Side-chain replacements in a minibinder against an EF-hand domain-containing protein

The target is an EF-hand domain-containing protein, or possibly one domain of it, with the sequence MTTRYTAKIMPLNEAVIGTSVSGKAELIEDGDTLKIKIEATGTPPNMMHWSHFHGFPDGTKGRVPTKDADTNGDGVIDLPELYAVAGQTMVPFDNAPQDINIPHDNYPHSDENGNWKYEFEVPLGELKKKFKEKFGSEDLQLDTRTVLIHGVPESVELPDTVEGTVKGYGPHTTLPIGVGEIEKV

The starting design is a 71-residue minibinder with the sequence GRAELERRLRVLESGIGDFILLAQQIWVRHGDDPEVRRRIREALEQNPEIDVESFERHQQREHERYMRALQ

Modelled complex:
Amino acid sequence: MTTRYTAKIMPLNEAVIGTSVSGKAELIEDGDTLKIKIEATGTPPNMMHWSHFHGFPDGTKGRVPTKDADTNGDGVIDLPELYAVAGQTMVPFDNAPQDINIPHDNYPHSDENGNWKYEFEVPLGELKKKFKEKFGSEDLQLDTRTVLIHGVPESVELPDTVEGTVKGYGPHTTLPIGVGEIEKV
Amino acid sequence: GRAELERRLRVLESGIGDFILLAQQIWVRHGDDPEVRRRIREALEQNPEIDVESFERHQQREHERYMRALQ
């Protein structure tokens, strides 16, 4: 049996990056495989963009942030502000999502036109095992998660109050630029 | 109350589940207590991917804003 999920990716932090991220994600559970396909436009071009799904381990539904999530009023929704609404970082869209290894440089790069895409088939049994180790349940609860795309060029000026909270990386890498709620079809 | 705070700190210290949000929520309300800050720091240090200093800078600003709003 296959189960299909989709997300419409909405922009975040448009004023800071000068463009609006837009896109879609599709996630399909099919036997032992989770098939993931993401396409986005409006990303800062020619750079790596981190991407993951986020959520709440207790199954609370993650949401697209509104302007109220900018709690310090600096016009930027940073990663810790995002956590409270969209949920914490969970599964990376990289070349080994089942390992749940977040901080690294092996995420896809946008092209010269700001197009970013990801496609991968994840061994679902291995992912569920690691997910249970990290979050206490093997149930992915995909329809409670959010898709996130991150990253702005180092040339973008960020307020001093912006934090990234990831060891070894700064807020330019972690700043969310696109978000979508995952829905079951 | 104090019993609820202790319960939440023990959940955080287990290292499983949604401990980032829980840590944020505890720090916002209790970030003036050095023992609470220490217990949160130690719990978060169980995850080597977390920049605990960055977390603390953010959460201390949120705690101060929360305290001002109560007045």
């Amino acid at each position: 049996m296959t189960t299909r999920y989709t997300a419409k990716i909405m922009p975040l932090n448009e004023a800071v990056i000068g463009t609006s991220v837009s896109g879609k994600a599709e996630l399909i559970e099919d036997g032992d495989t989770l098939k993931i396909k993401i396409e986005a436009t409006g990303t800062p071009p020619n750079m790596m963009h981190w991407s993951h799904f986020h959520g709440f381990p207790d199954g609370t539904k993650g949401r697209v942030p509104t302007k109220d999530a900018d709690t310090n009023g600096d016009g930027v929704i940073d990663l810790p502000e995002l956590y409270a609404v969209a949920g914490q970082t969970m599964v990376p869209f990289d070349n080994a999502p089942q390992d749940i290894n977040i901080p690294h440089d092996n995420y896809p790069h946008s092209d010269e036109n700001g197009n970013w895409k990801y496609e991968f088939e994840v061994p679902l049994g291995e992912l569920k095992k690691k997910f249970k180790e990290k979050f206490g349940s093997e149930d992915l609860q995909l329809d409670t998660r959010t898709v996130l795309i991150h990253g702005v060029p180092e040339s973008v000026e960020l307020p001093d109050t912006v934090e990234g909270t990831v060891k070894g990386y700064g807020p330019h890498t972690t700043l969310p630029i696109g978000v979508g709620e995952i829905e079951k079809v | 109350g104090r019993a609820e705070l202790e319960r939440r700190l023990r959940v955080l210290e287990s290292g499983i589940g949604d401990f980032i949000l829980l840590a944020q929520q505890i720090w916002v309300r209790h970030g003036d207590d050095p023992e609470v800050r220490r217990r949160i720091r130690e719990a978060l240090e169980q995850n080597p991917e977390i920049d605990v200093e960055s977390f603390e800078r953010h959460q201390q600003r949120e705690h101060e804003r929360y305290m001002r709003a109560l007045q």

All structures and effects on binding described here are model predictions, and experiments might show something different.

The first variant replaces L with V at position 21, in helix 2 of the binder, where the leucine rests against F56 of the target. It ranks better than the starting design and becomes the reference, the best design so far, on which further variants are built and judged. V21 keeps the F56 contact, adds contacts with target Y83 and Q88, and hydrogen bonds to Q88 through its backbone. The shorter side chain probably lets this part of the helix settle closer to the target while still offering a nonpolar surface to the aromatic rings.

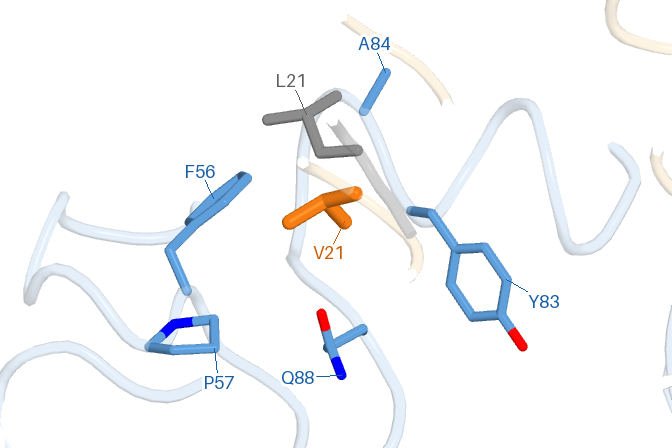
L to V at position 21 near target F56, Y83 and Q88, with the old side chain in gray, the new one in orange and target residues in blue. The close-ups each come from a single predicted structure, whose polar contacts are dashed; some don't hold up in repeat predictions, and the text doesn't count them.

The next replacement is D to S at position 18, a binder loop residue whose backbone hydrogen bonds to target Q88 and to the backbone of K134. The change is predicted to be tolerated, with no gain, so the reference stands. S18 retains the K134 bond and loses the one to Q88, while binder R61 gains a hydrogen bond to the backbone of target T161. Since the aspartate interacts through its main chain, its charge appears dispensable in this setting.

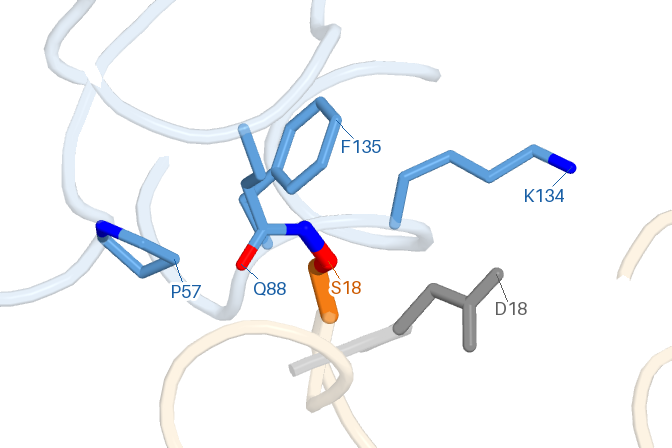
D to S at position 18, with target Q88, K134 and F135.

D to N at position 18 removes the charge but keeps the shape of the residue that bonds to Q88 and K134. This variant ranks level with the reference, and D18 stays. Asparagine preserves both backbone hydrogen bonds, again suggesting that the placement of the loop matters more than the acidic group.

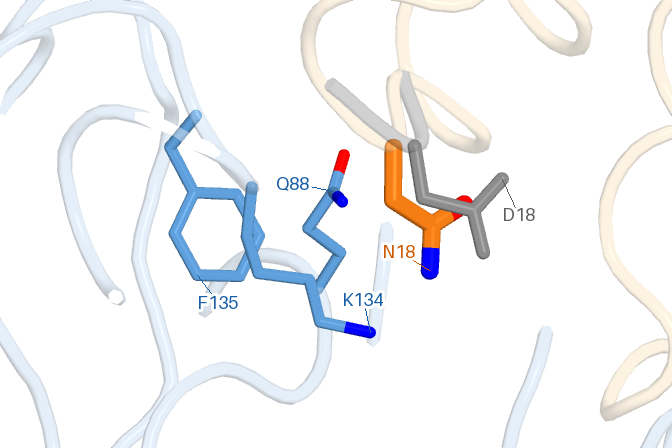
D to N at position 18 beside target Q88, K134 and F135.

In helix 4 of the binder, R65 lies against target T71. Replacing R with N at position 65 is expected to leave affinity about the same, and is not carried forward. N65 hydrogen bonds to the backbone of T71, so a short polar side chain seems able to stand in for the long charged one.

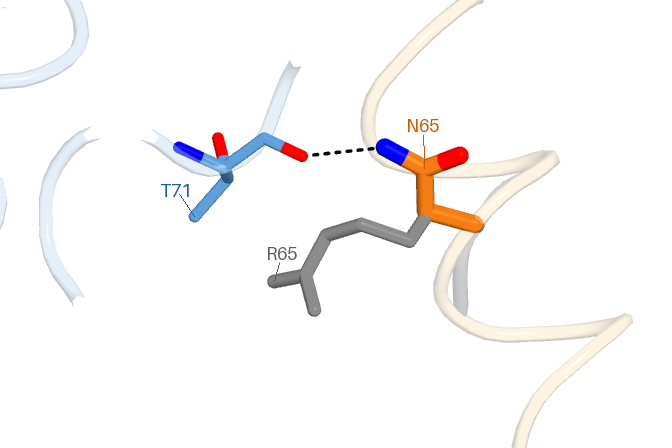
R to N at position 65, next to target T71.

I to V at position 50 shortens a binder loop residue that only grazes target T165 and K167. The replacement is predicted to be neutral, and the isoleucine is kept. Valine brushes the same residues just as lightly, which suggests that the missing methyl group contributes little to the interface.

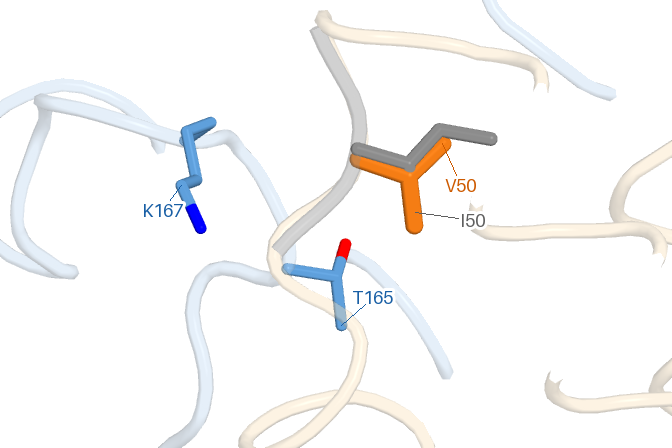
I to V at position 50, with target T165 and K167.

V to M at position 21 puts a long, flexible side chain where valine meets target F56, Y83 and Q88. It is expected to hurt binding, and V21 remains. Methionine touches only F56, as leucine did, and the backbone bond to Q88 disappears, along with the packing of binder E62 against target T71. Both longer residues thus give the same reduced set of contacts, supporting the inference that this site favors a compact side chain.

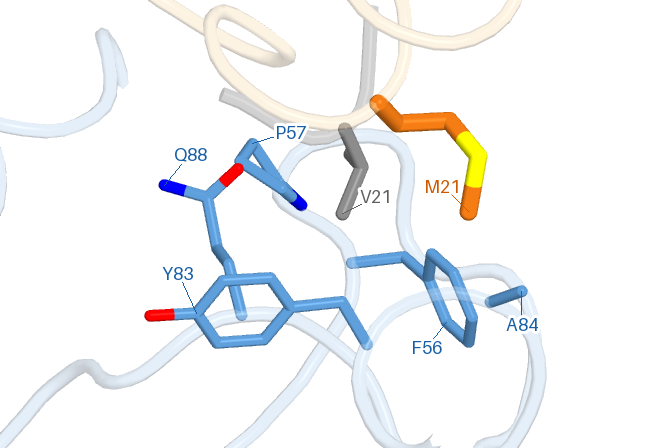
V to M at position 21, among target F56, Y83 and Q88.

Binder R57, in helix 4, lies along target E163 and forms a salt bridge with it. The variant with R to Y at position 57 ranks far worse and is discarded. The model cannot place this binder on the target with confidence, so no new contacts can be described. Loss of the charge pair is a plausible cause, though the bulk of the ring may also contribute.

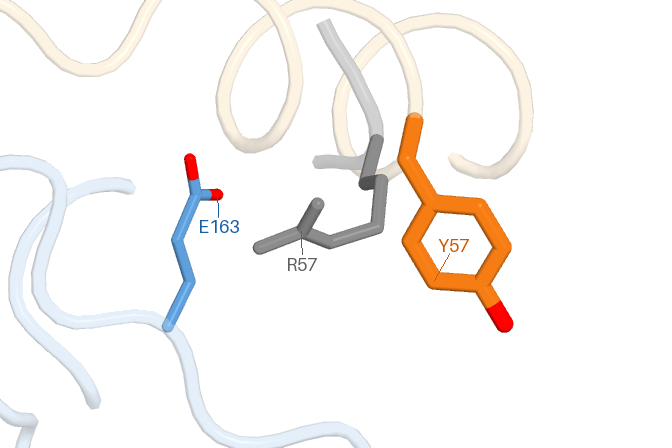
R to Y at position 57, with target E163.

S to R at position 54 alters a helix 4 residue that nestles against target T165 and hydrogen bonds to both its backbone and E163. The replacement is predicted to be damaging and is not kept. R54 makes only glancing contact with target E163, G164, T165 and P171. The serine's hydrogen bonds are gone, and binder D51 and R57 no longer lie against V166 and E163, respectively. A positive charge might seem suited to the neighborhood of E163, but there is apparently too little room for arginine.

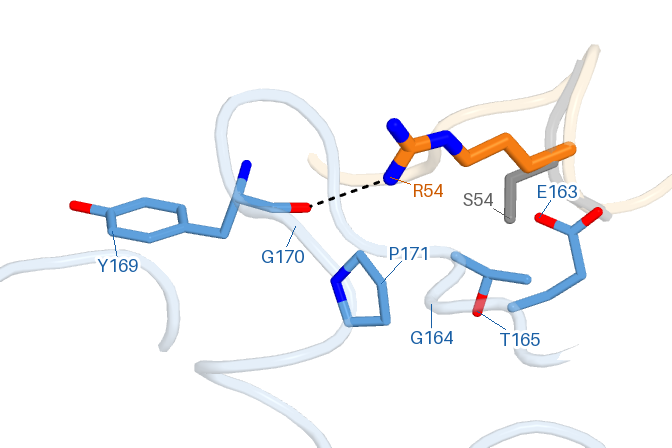
S to R at position 54, with target E163, G164, T165 and P171.

S to K at position 54 offers a slimmer cation in place of the serine bonded to E163 and T165. Affinity is expected to fall, and the reference is unchanged. Lysine skims target E163, G164, T165 and Y169 without restoring the hydrogen bonds. The same D51 and R57 contacts are lost, as is that of binder H58 with target E81, suggesting that a long side chain here disturbs the seating of the helix.

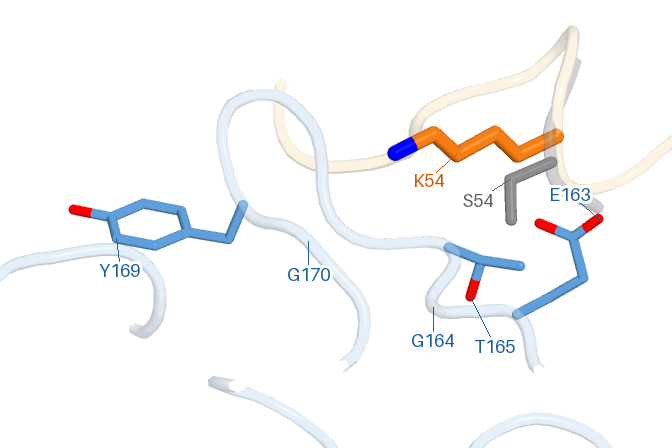
S to K at position 54, with target E163, G164, T165 and Y169.

With S to N at position 54, a neutral amide replaces the hydroxyl that serves E163 and T165. This variant ranks far below the reference and is set aside. No reliable bound arrangement emerges. Even a modest enlargement may be incompatible with the serine's bonding geometry, although there are no contacts to explain why asparagine fares worse than the longer residues.

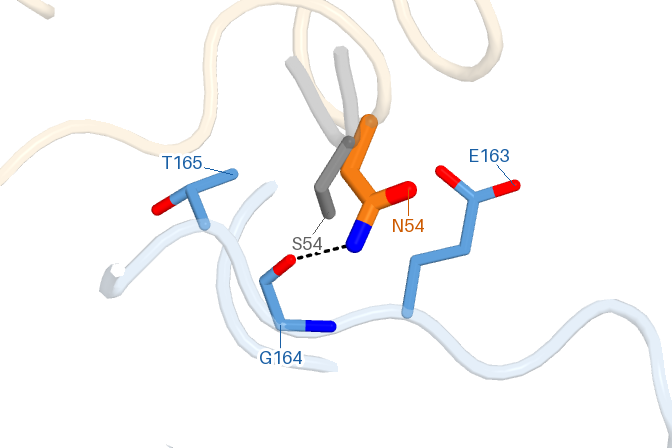
S to N at position 54, near target E163, G164 and T165.

H to L at position 58 changes a helix 4 residue that sits against target P80, E81 and E163. The replacement is predicted to be severely damaging, so H58 is retained. Leucine still meets P80 and E163 but loses E81. Elsewhere, binder R61 gains a hydrogen bond to the T161 backbone and R65 reaches target N72. A flat, polar imidazole probably suits these acidic surroundings better than a branched hydrocarbon, though the contact changes alone hardly account for so large an effect.

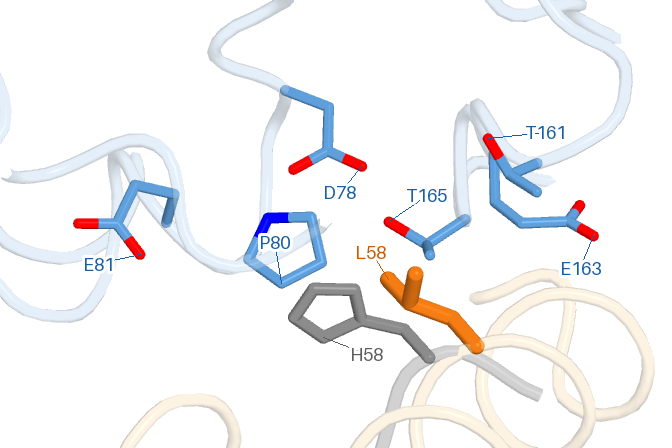
H to L at position 58, with target P80, E81 and E163.

R to E at position 61 reverses the charge of a helix 4 residue that touches target T161 and forms a salt bridge with E163. It is expected to reduce affinity and is not adopted. E61 has only marginal contact with target N72 and T161, and binder E62 loses its packing against T71, although R65 gains contact with N72. The likely cost is the exchange of a salt bridge for a negative charge near E163.

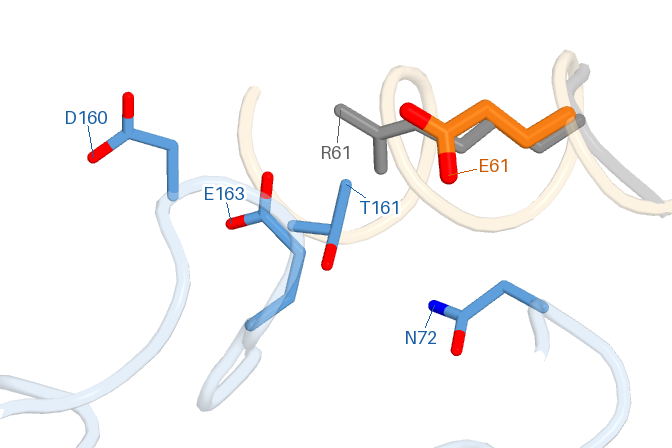
R to E at position 61, with target N72, T161 and E163.

Binder F55, also in helix 4, is in faint contact with target T165. F to L at position 55 is predicted to be tolerated without advantage, leaving the reference as it is. L55 fits against target Y83 and T165, binder I16 reaches F135, and the G17 backbone bonds to Q88. However, binder Q24 loses its contacts with P80 and Y83, and S54 its packing against T165. The gains and losses appear to cancel.

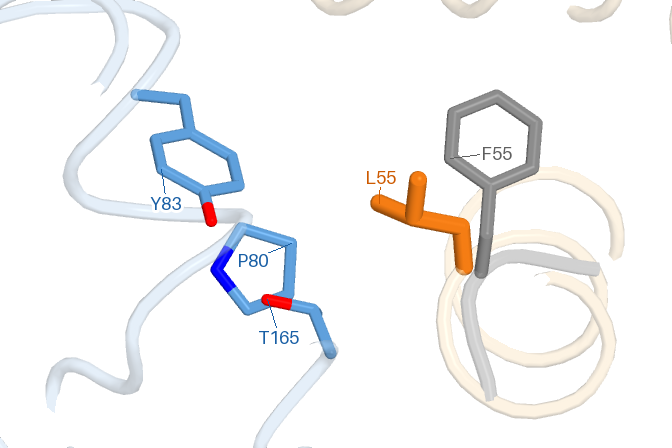
F to L at position 55, with target P80, Y83 and T165.

S to E at position 54 introduces an acid where serine bonds to target E163 and T165. The variant ranks worse, and serine stays. E54 touches T165 and hydrogen bonds to the backbones of G164 and T165, but the bond to E163 is lost. Binder R57 and H58 also lose their packing against E163, and R61 against T161. Repulsion may play a part, but since basic, neutral and acidic replacements all rank lower, excess size is the simplest shared explanation.

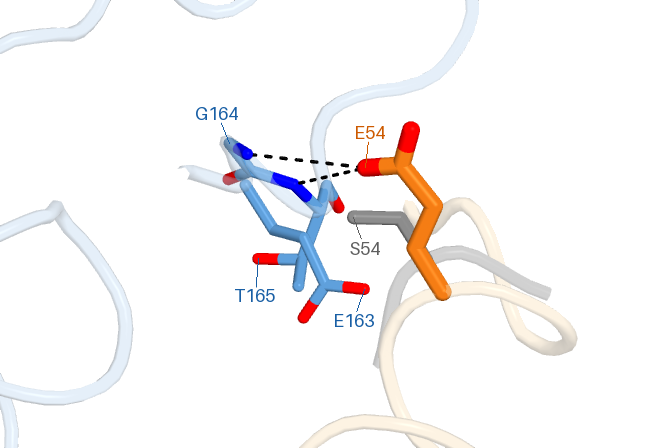
S to E at position 54, beside target E163, G164 and T165.

I to Y at position 16 enlarges a binder loop residue that lightly brushes target K134 and G136. The replacement is predicted to be advantageous, and this variant, which also carries V21, becomes the reference. Y16 itself makes no persistent contact with the target. Nearby D18, however, now lies against K134 and forms a salt bridge with it, while binder H58 and R61 lose their packing against E163 and T161, respectively. The benefit may be indirect, through a loop conformation that presents D18 to the lysine.

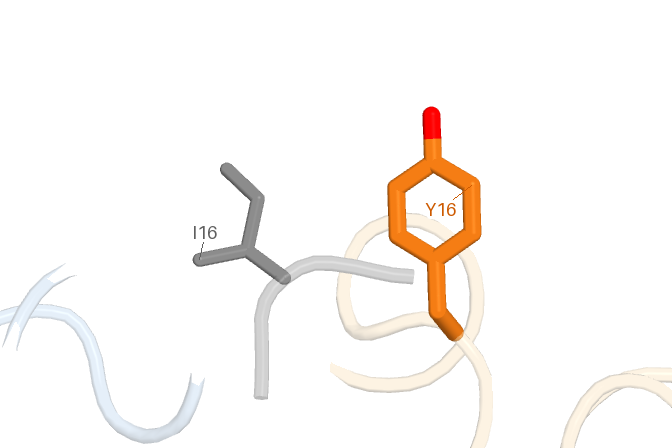
I to Y at position 16, with the old binder laid onto the new pose and no target residue close enough to be drawn.

R to P at position 65 places a proline in helix 4, where arginine rests against target T71. It is expected to hurt binding, and R65 is kept. P65 has no lasting contact with the target, and the salt bridge between D18 and K134 disappears. Binder H58 and R61 regain their packing and S54 bonds to the G164 backbone, evidently without compensating. Because asparagine was tolerated in the earlier reference, the penalty probably reflects helix distortion or the lost T71 contact rather than a need for arginine.

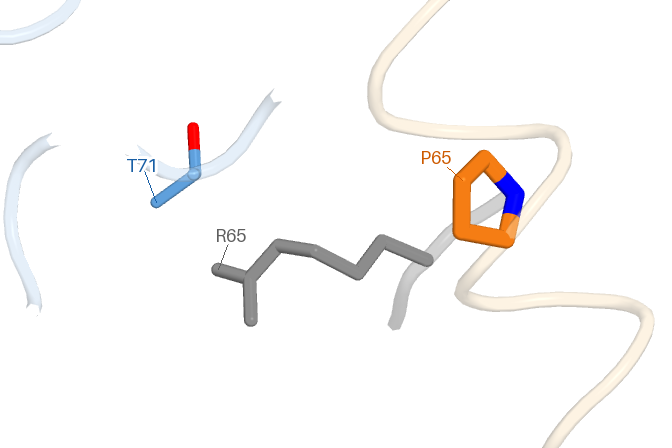
R to P at position 65, with target T71.

The best design overall combines L to V at position 21 with I to Y at position 16. It ranks far better than the starting design, and its interface is predicted with confidence. Its sequence is GRAELERRLRVLESGYGDFIVLAQQIWVRHGDDPEVRRRIREALEQNPEIDVESFERHQQREHERYMRALQ

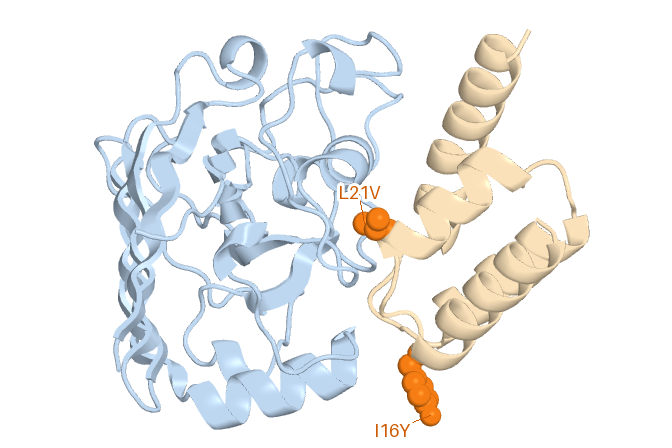
The final complex, with the target in pale blue, the binder in pale orange and the side chains that differ from the start as orange spheres.

The predictions favor a binder whose helix 4 fits closely against the target loop from T161 to T165. This calls for a small hydrogen-bonding serine at position 54, arginines at 57 and 61 to pair with E163, and histidine at 58 against P80 and E81. Larger residues at 54, tyrosine at 57, leucine at 58, an acid at 61 and proline at 65 are best avoided. Binder E49 and D51 extend the modelled interface through backbone bonds to K167 and T165, though neither was varied.

At target F56, Y83 and Q88, the predictions favor a compact nonpolar valine at position 21 over leucine or methionine, alongside the untested contacts of binder F19, I20 and Q24. Tyrosine is preferred to isoleucine at 16, perhaps because it helps D18 pair with K134. Position 18 accepted serine and asparagine only in tests made before that salt bridge appeared, so aspartate is the safer choice alongside Y16. There is more latitude at positions 50, 55 and 65, where valine, leucine and asparagine, respectively, are predicted to be tolerated.